Tuning a minibinder against an AMP-binding enzyme

The target is an AMP-binding enzyme family protein from Actinomycetes.

Target sequence: MSFKSPYPDVEIPNLSVYDFLFGQVSDADLDRPALIDGGSGAETTYRALIGQVDAVAGALAARGLAVGDVAALHSPNVPAFASVLHGILRAGGTATTINALYNAEDIAKQLTDSKATFLFTVSPLLPQARAAAEQVGIPADRVIVLDGAEGHPSLRDLLTQGAPAPRSASTRPPTSRCCRTRRAPPAAPRV

Starting binder: MARVDIELGDSRMIFFASDEIAEALARTYAHFFRARVIVSSRGRKLEYRYDEEERGVYPRKIS

Co-folded model of the target and the binder:
């Protein structure tokens, strides 16, 4: 159990955390449920989830998400964001989360402060998200609307693009040398 | 093997993973989504939550 160190506020996980989370799933576990939708009861296996994660990573890389780039996730409390989050990490990016209740001004401030180059949202929240993206210069083809909206890519577009996932690019997260009230070395820093 | 229950709004995700992977999932989702995450392993349950005051994820044993 790794509860010995106190914790600074940690960065969003990088590609090495993706490899840790999914690279060790045994063949026997691939067809077990990984996700269960609370509303529909629909199950997604590890095999299907890994495939979705790889597809999202490939699509984002092909659309210009570079290693170390930031993608913003607006309203991240829906299960579809699991594939998106891990796809961003698989591509070597990082993510920032934006509160569903933020207005366009607050969204724009967070996009600017994080230097996000992609924005993921859902159609009910799109008017505020689109206004913010326009204000900060994120083009419409980098505002992804998970459930679909005219003028923007959808999650389905990413999943069906057919771009191969990029080679593993290990980016060490920024580390904070924690301190002291207590901290053993955490999983970071790493070579 | 551990079971990881991740509460996201009205939905819940469930993962099954080794203890090490389960801890990483729990910390990631609590940090990233501010989700309530319960890890159940070997008859023990840990709750992972983001603590806004301490600005970090702090597990708590709940059984």
């Amino acid at each position: 159990m790794s509860f010995k160190s106190p914790y600074p506020d940690v960065e969003i996980p990088n590609l090495s955390v993706y490899d840790f989370l999914f690279g060790q799933v045994s063949d026997a576990d691939l067809d077990r449920p990984a996700l269960i939708d609370g509303g529909s009861g629909a199950e997604t296996t590890y095999r299907a989830l890994i495939g979705q994660v790889d597809a999202v990573a490939g699509a984002l890389a092909a659309r210009g998400l570079a290693v170390g780039d930031v993608a913003a996730l607006h309203s991240p409390n829906v299960p579809a964001f699991a594939s998106v989050l891990h796809g961003i990490l698989r591509a070597g990016g990082t993510a920032t989360t934006i509160n569903a209740l933020y207005n366009a001004e607050d969204i724009a401030k967070q996009l600017t402060d994080s230097k996000a180059t992609f924005l993921f949202t859902v159609s009910p929240l799109l008017p505020q998200a689109r206004a913010a993206a326009e204000q900060v210069g994120i083009p419409a083809d980098r505002v992804i609307v998970l459930d679909g909206a005219e003028g923007h890519p959808s999650l389905r577009d990413l999943l069906t693009q057919g771009a191969p996932a990029p080679r593993s690019a290990s980016t060490r997260p920024p580390t904070s040398r924690c301190c002291r009230t207590r901290r053993a070395p955490p999983a970071a820093p790493r070579v | 093997m551990a079971r990881v229950d991740i509460e996201l709004g009205d939905s819940r995700m469930i993962f099954f993973a080794s203890d090490e992977i389960a801890e990483a999932l729990a910390r990631t989702y609590a940090h990233f989504f501010r989700a309530r995450v319960i890890v159940s392993s070997r008859g023990r349950k840990l709750e992972y939550r983001y603590d806004e005051e301490e600005r970090g994820v702090y597990p708590r044993k709940i059984s």

All structures and binding outcomes here are computer predictions, not measurements.

What does Y58F do to the starting design, our first template? Binder Tyr58, in the fifth strand, only grazes target Tyr7.

Prediction: Modelled affinity stays about the same. The binder shifts and Phe58 finds no lasting contact, so the hydroxyl seems dispensable. The template stays.

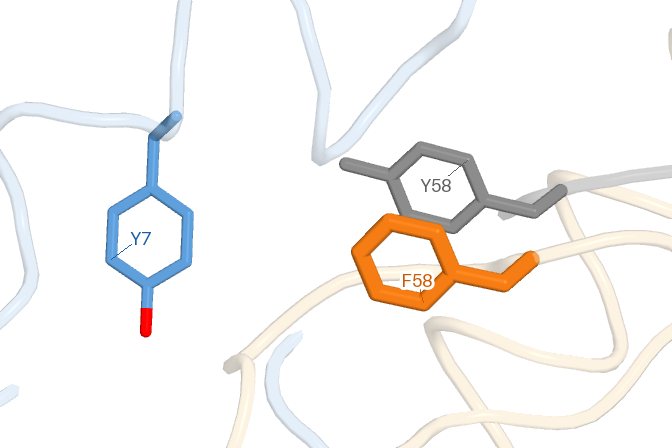
Y58F near target Tyr7, with the old side chain gray, the new one orange and target residues blue. These views use one predicted model apiece and draw its polar contacts as dashes; the text goes by what most predictions agree on, which may be fewer bonds.

How does L8Q fare, given that Leu8 in the binder's first strand rests against target Asn77?

Prediction: The design is predicted to bind more tightly and becomes the template. Gln8 has no stable partner, but the binder moves: its Ser11 meets target Asn77 and its Phe32 reaches target Leu89, while its Ile14 leaves target Ile36. A polar residue may suit this loop-facing spot better.

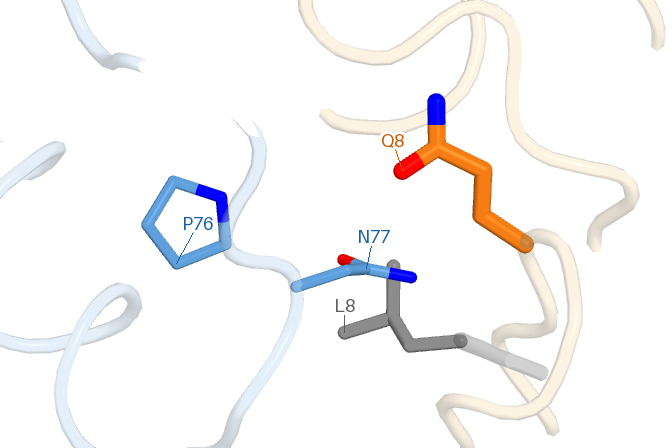
L8Q with target Pro76 and Asn77.

What about F16L? Binder Phe16, in the second strand, leans on target Ile36, and its backbone hydrogen bonds to target Ala34 and Tyr46.

Prediction: The modelled interaction gets much stronger, and the mutation is kept. Leu16 makes the same contacts, so they don't explain the gain. Perhaps a compact nonpolar side chain fits more easily beside the paired strands.

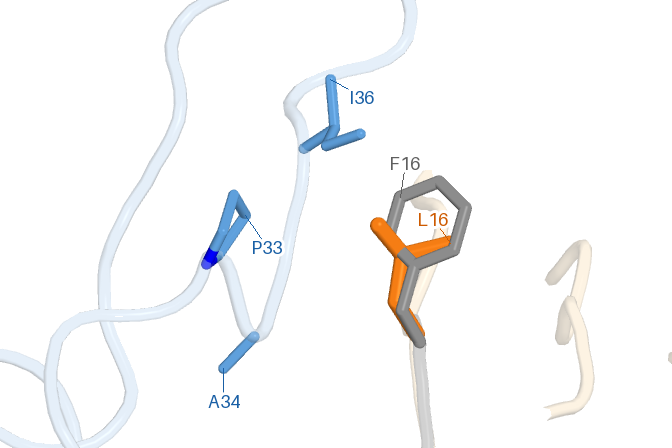
F16L with target Pro33, Ala34 and Ile36.

What happens with L25F in the binder's helix, where Leu25 lies against target Leu21?

Prediction: This is expected to reduce affinity and is dropped. Phe25 still touches Leu21, but binder Met13, Phe15 and Phe33 lose target Ala82, Leu49 and Pro76, respectively. The ring probably nudges the binder out of place.

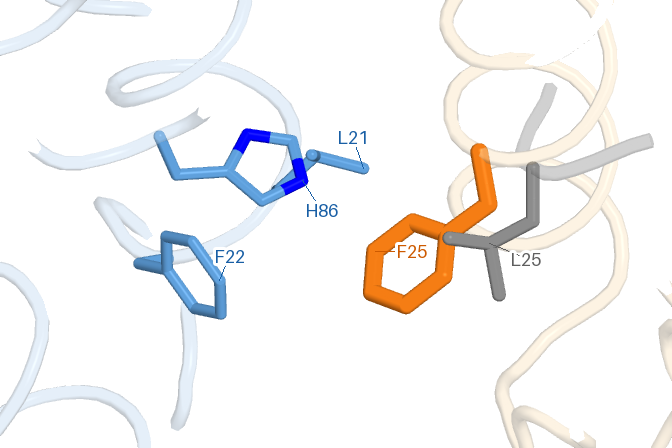
L25F with target Leu21, Phe22 and His86.

How does F33W compare? Binder Phe33, also in the helix, nestles among target Leu73, Pro76, Phe81, Leu85 and Thr97.

Prediction: The design is predicted to bind more weakly, so Phe33 stays. Tryptophan trades Pro76 for Asn77, and despite new contacts with that residue, the shifted binder loses packing against target Ala82, Leu49 and His86. The pocket seems better sized for phenylalanine.

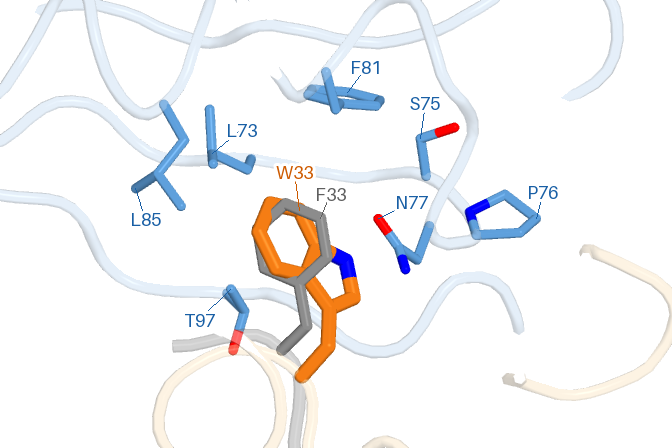
F33W with target Leu73, Pro76, Asn77, Phe81, Leu85 and Thr97.

What does L16M do? Binder Leu16 touches target Ile36 and forms the backbone bonds to target Ala34 and Tyr46.

Prediction: The modelled interaction gets weaker, and the template keeps leucine. Met16 preserves the bonds but loses Ile36, and binder Phe15 leaves target Leu49. A flexible, unbranched chain may seat the strand less well.

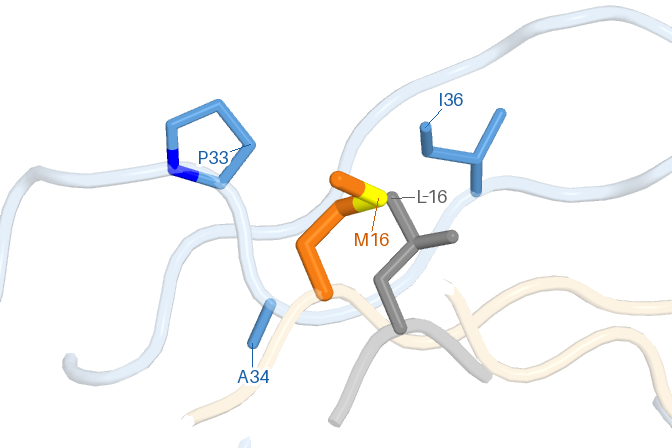
L16M with target Pro33, Ala34 and Ile36.

And R55I, in the binder's fifth strand, where Arg55 has no regular partner on the target?

Prediction: Expected affinity hardly changes, and neither does the template. Ile55 also stays clear of the target, though a shift brings binder Ile21 against target Phe20. The charge appears unimportant here.

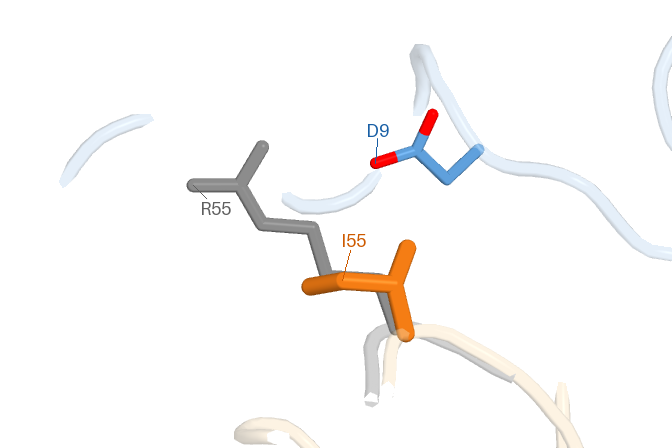
R55I near target Asp9, with the old binder overlaid on the new pose.

How does Q8M fare? Binder Gln8 now brushes target Pro76 and Asn77.

Prediction: It is predicted to bind far more weakly and is discarded. Met8 makes no lasting contact, and binder Phe15 and Phe33 slip off target Leu49 and Pro76. Both leucine and methionine trail glutamine, which suggests that polarity helps here.

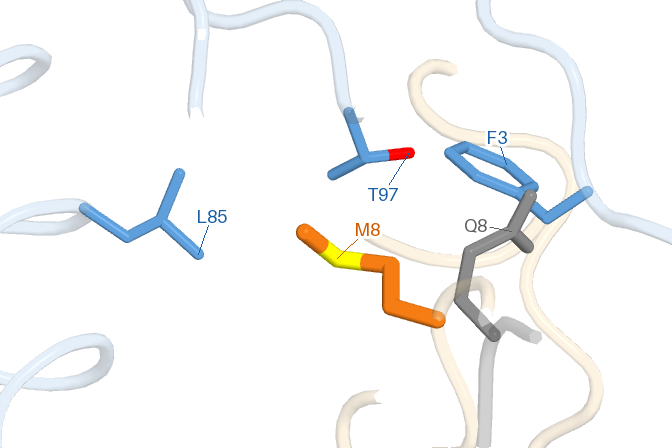
Q8M with target Phe3, Leu85 and Thr97, the old binder overlaid on the new pose.

What comes of P59S? Binder Pro59 sits in the fifth strand without consistently touching the target.

Prediction: The mutation is expected to enhance affinity and joins the template. Ser59 makes no steady contact either, so the gain looks indirect. Proline lacks a backbone NH, and replacing it may let the strand settle as the binder shifts.

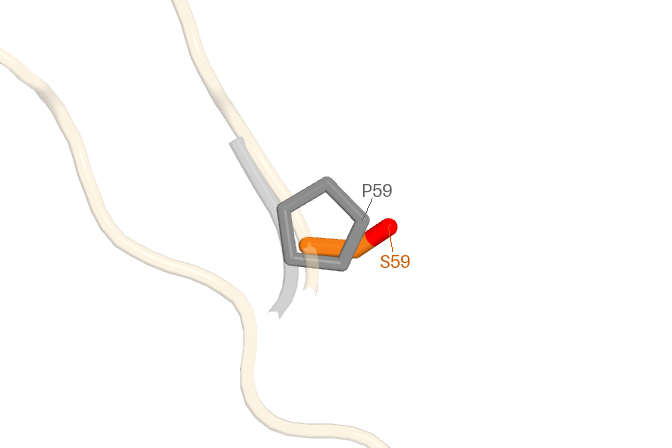
P59S, with no target residue near enough to show.

What about L16E? In this template, binder Leu16 engages target Ala34 and Tyr46 through its backbone bonds.

Prediction: The modelled interaction gets much weaker, so leucine remains. The bonds survive, but binder Gln8 and Phe33 lose target Pro76, and binder Phe15 loses target Leu49. A charge probably sits poorly beside this largely nonpolar stretch.

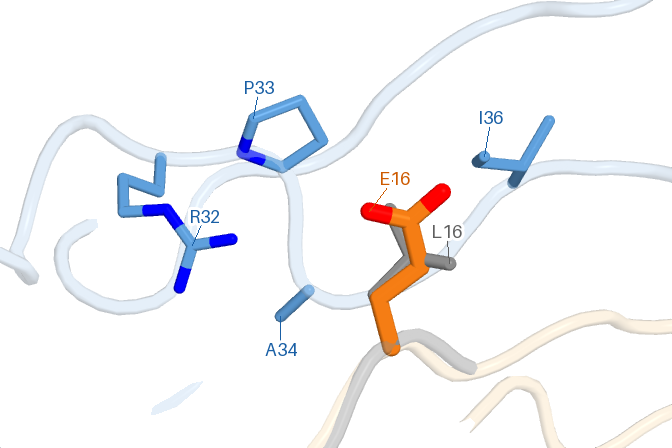
L16E with target Arg32, Pro33, Ala34 and Ile36.

What does L25F do now that Ser59 is present and binder Leu25 just skims target His86?

Prediction: Again the design is predicted to bind more weakly and is set aside. Phe25 reaches target Leu21, Leu35 and His86, and the binder picks up target Asn77 and Tyr46, but it loses Pro76 and Leu49. Extra local contact apparently doesn't repay the displacement.

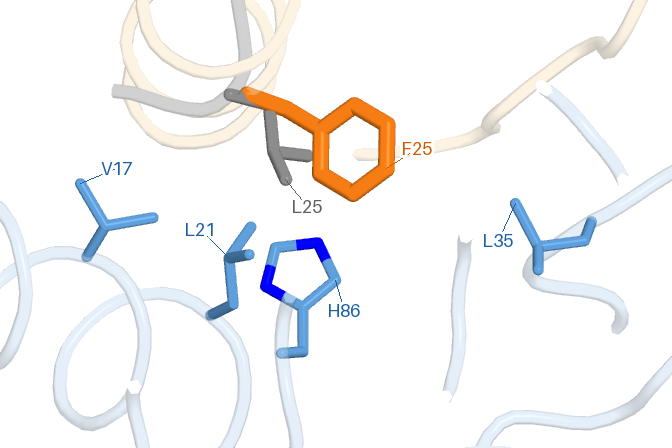
L25F with target Val17, Leu21, Leu35 and His86.

How does the charge reversal E20R play out? Glu20, in the binder's helix, lightly touches target Phe20 and Gln24.

Prediction: Modelled binding is essentially unchanged, and the template stands. Arg20 lies against Phe20 and binder Ser11 gains target Asn77, while binder Gln8 loses its hydrogen bond to target Pro76. Either charge seems tolerated.

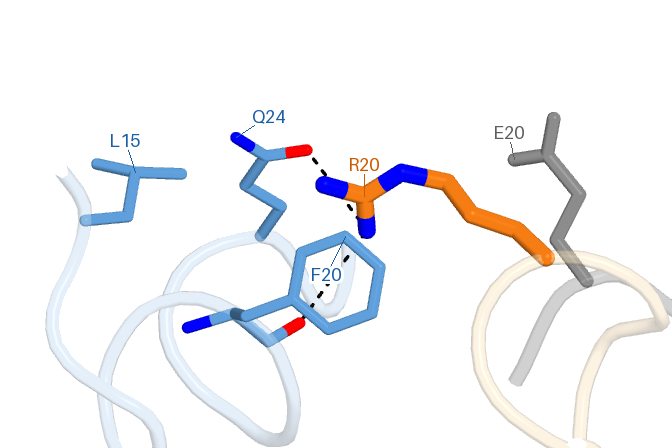
E20R with target Leu15, Phe20 and Gln24.

What happens with Y29K? Tyr29, in the binder's helix, both rests against target His86 and hydrogen bonds to it.

Prediction: This is expected to reduce affinity sharply and is rejected. No reliable bound arrangement emerges, so new contacts can't be assigned. Lysine likely cannot replace a ring that offers both a broad surface and a well-placed hydroxyl.

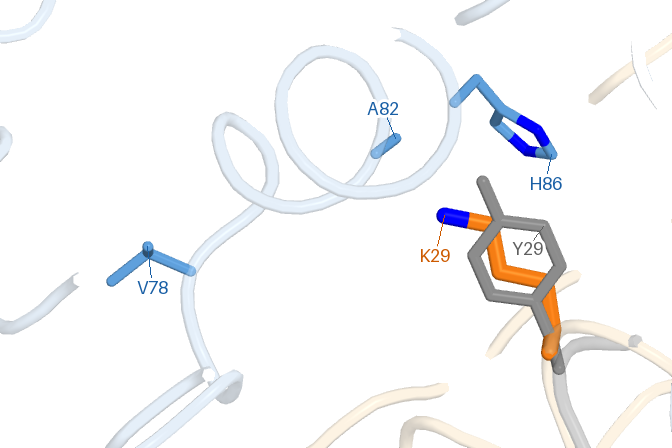
Y29K with target Val78, Ala82 and His86.

And T28I, next door in the helix, where binder Thr28 grazes target Val17 and Leu85?

Prediction: The modelled interaction gets stronger, giving a new template. Ile28 lightly touches the same residues plus target Leu21 and His86, although binder Gln8 and Phe33 let go of target Pro76. Trading a hydroxyl for hydrocarbon plausibly suits this greasy patch.

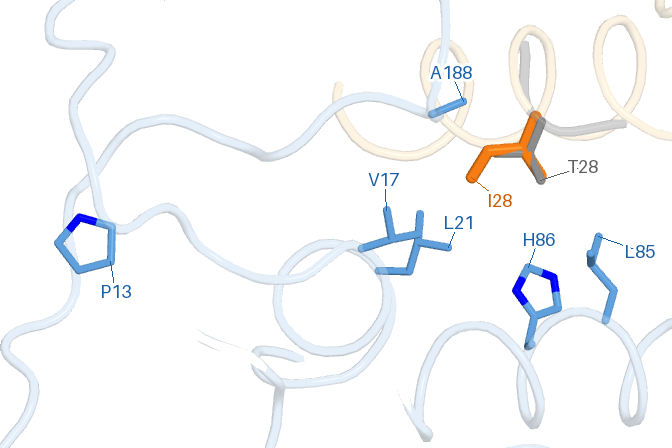
T28I with target Val17, Leu21, Leu85 and His86.

What does I14M do? Ile14, in the binder's second strand, meets target Ile36 through both its side chain and backbone hydrogen bonding.

Prediction: The design is predicted to bind much more weakly, so Ile14 stays. Met14 keeps those contacts, but binder Ser11 loses its hydrogen bond to target Val78, and binder Arg12 loses packing against target Gly38. Isoleucine's branching favors strands and may keep these neighbors aligned.

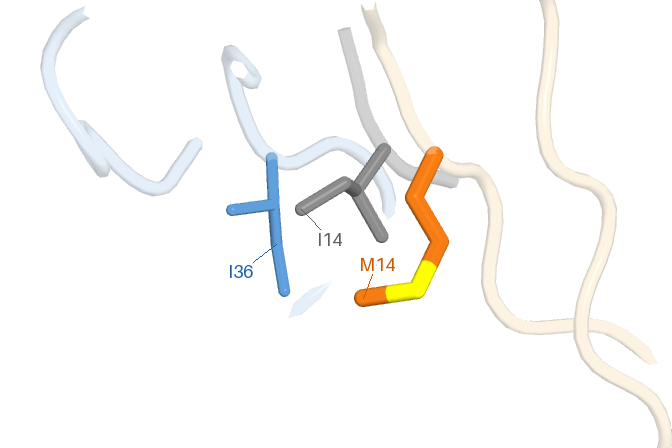
I14M with target Ile36.

How does F32Y compare? Phe32, in the binder's helix, touches target Leu85, Leu89 and Ala95, with a backbone hydrogen bond to target Thr97.

Prediction: Expected affinity is about level, and the mutation isn't adopted. Tyr32 gives up Leu89 for a hydrogen bond to target Thr94. Gains and losses elsewhere may cancel too.

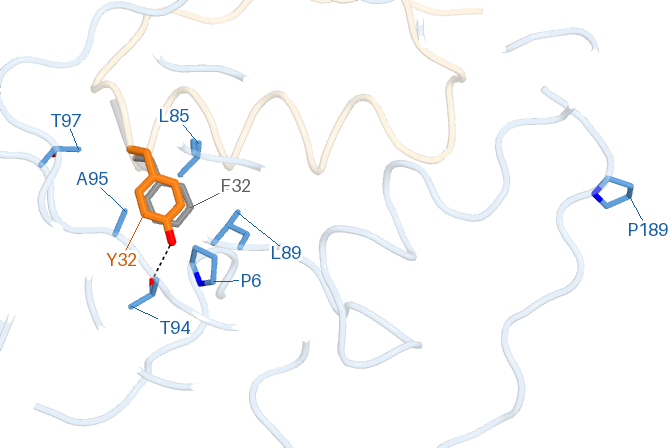
F32Y with target Leu85, Leu89, Thr94, Ala95 and Thr97.

What about F15Y? Phe15, in the binder's second strand, sits against target Ala34, Leu35 and Leu49.

Prediction: The modelled interaction holds roughly steady, and the template keeps Phe15. Tyr15 retains Leu35 and hydrogen bonds to target His86, which perhaps offsets losing Ala34 and Leu49.

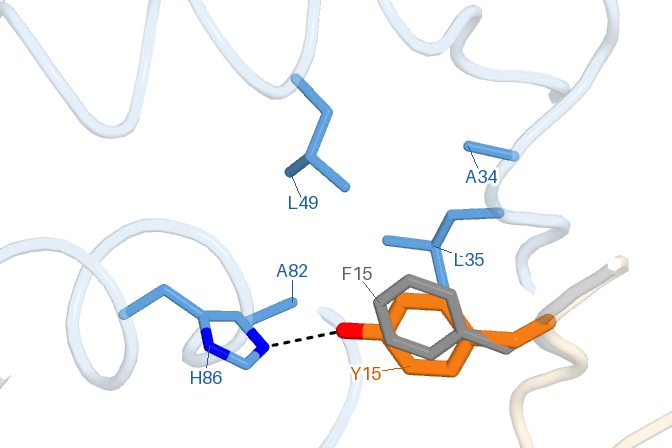
F15Y with target Ala34, Leu35, Leu49, Ala82 and His86.

The best design overall carries L8Q/F16L/T28I/P59S. It is predicted to bind far more tightly than the start, with a confidently modelled interface.

Final binder: MARVDIEQGDSRMIFLASDEIAEALARIYAHFFRARVIVSSRGRKLEYRYDEEERGVYSRKIS

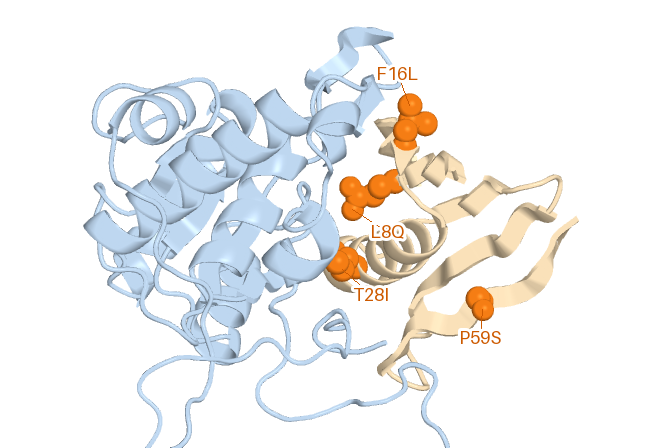
The final complex, with the target pale blue, the binder pale orange and the mutated side chains as orange spheres.

The predictions favor a binder that pairs a strand with the target and lays a helix across its nonpolar surface. In the strand, binder Arg12, Ile14 and Leu16 make backbone bonds to target Gly38, Ile36 and Ala34, while binder Met13 and Phe15 cover target Leu35. Branched nonpolar side chains do best at binder positions 14 and 16, and either phenylalanine or tyrosine serves at 15.

In the helix, the predictions favor leucine at 25 against target Leu21, isoleucine at 28, tyrosine at 29 for target His86, phenylalanine or tyrosine at 32, and phenylalanine at 33 beside target Leu73, Phe81 and Leu85. Elsewhere in the binder, they prefer polar glutamine at 8 and serine over proline at 59. They disfavor larger rings at 25 and 33, methionine at 8, 14 and 16, glutamate at 16 and lysine at 29.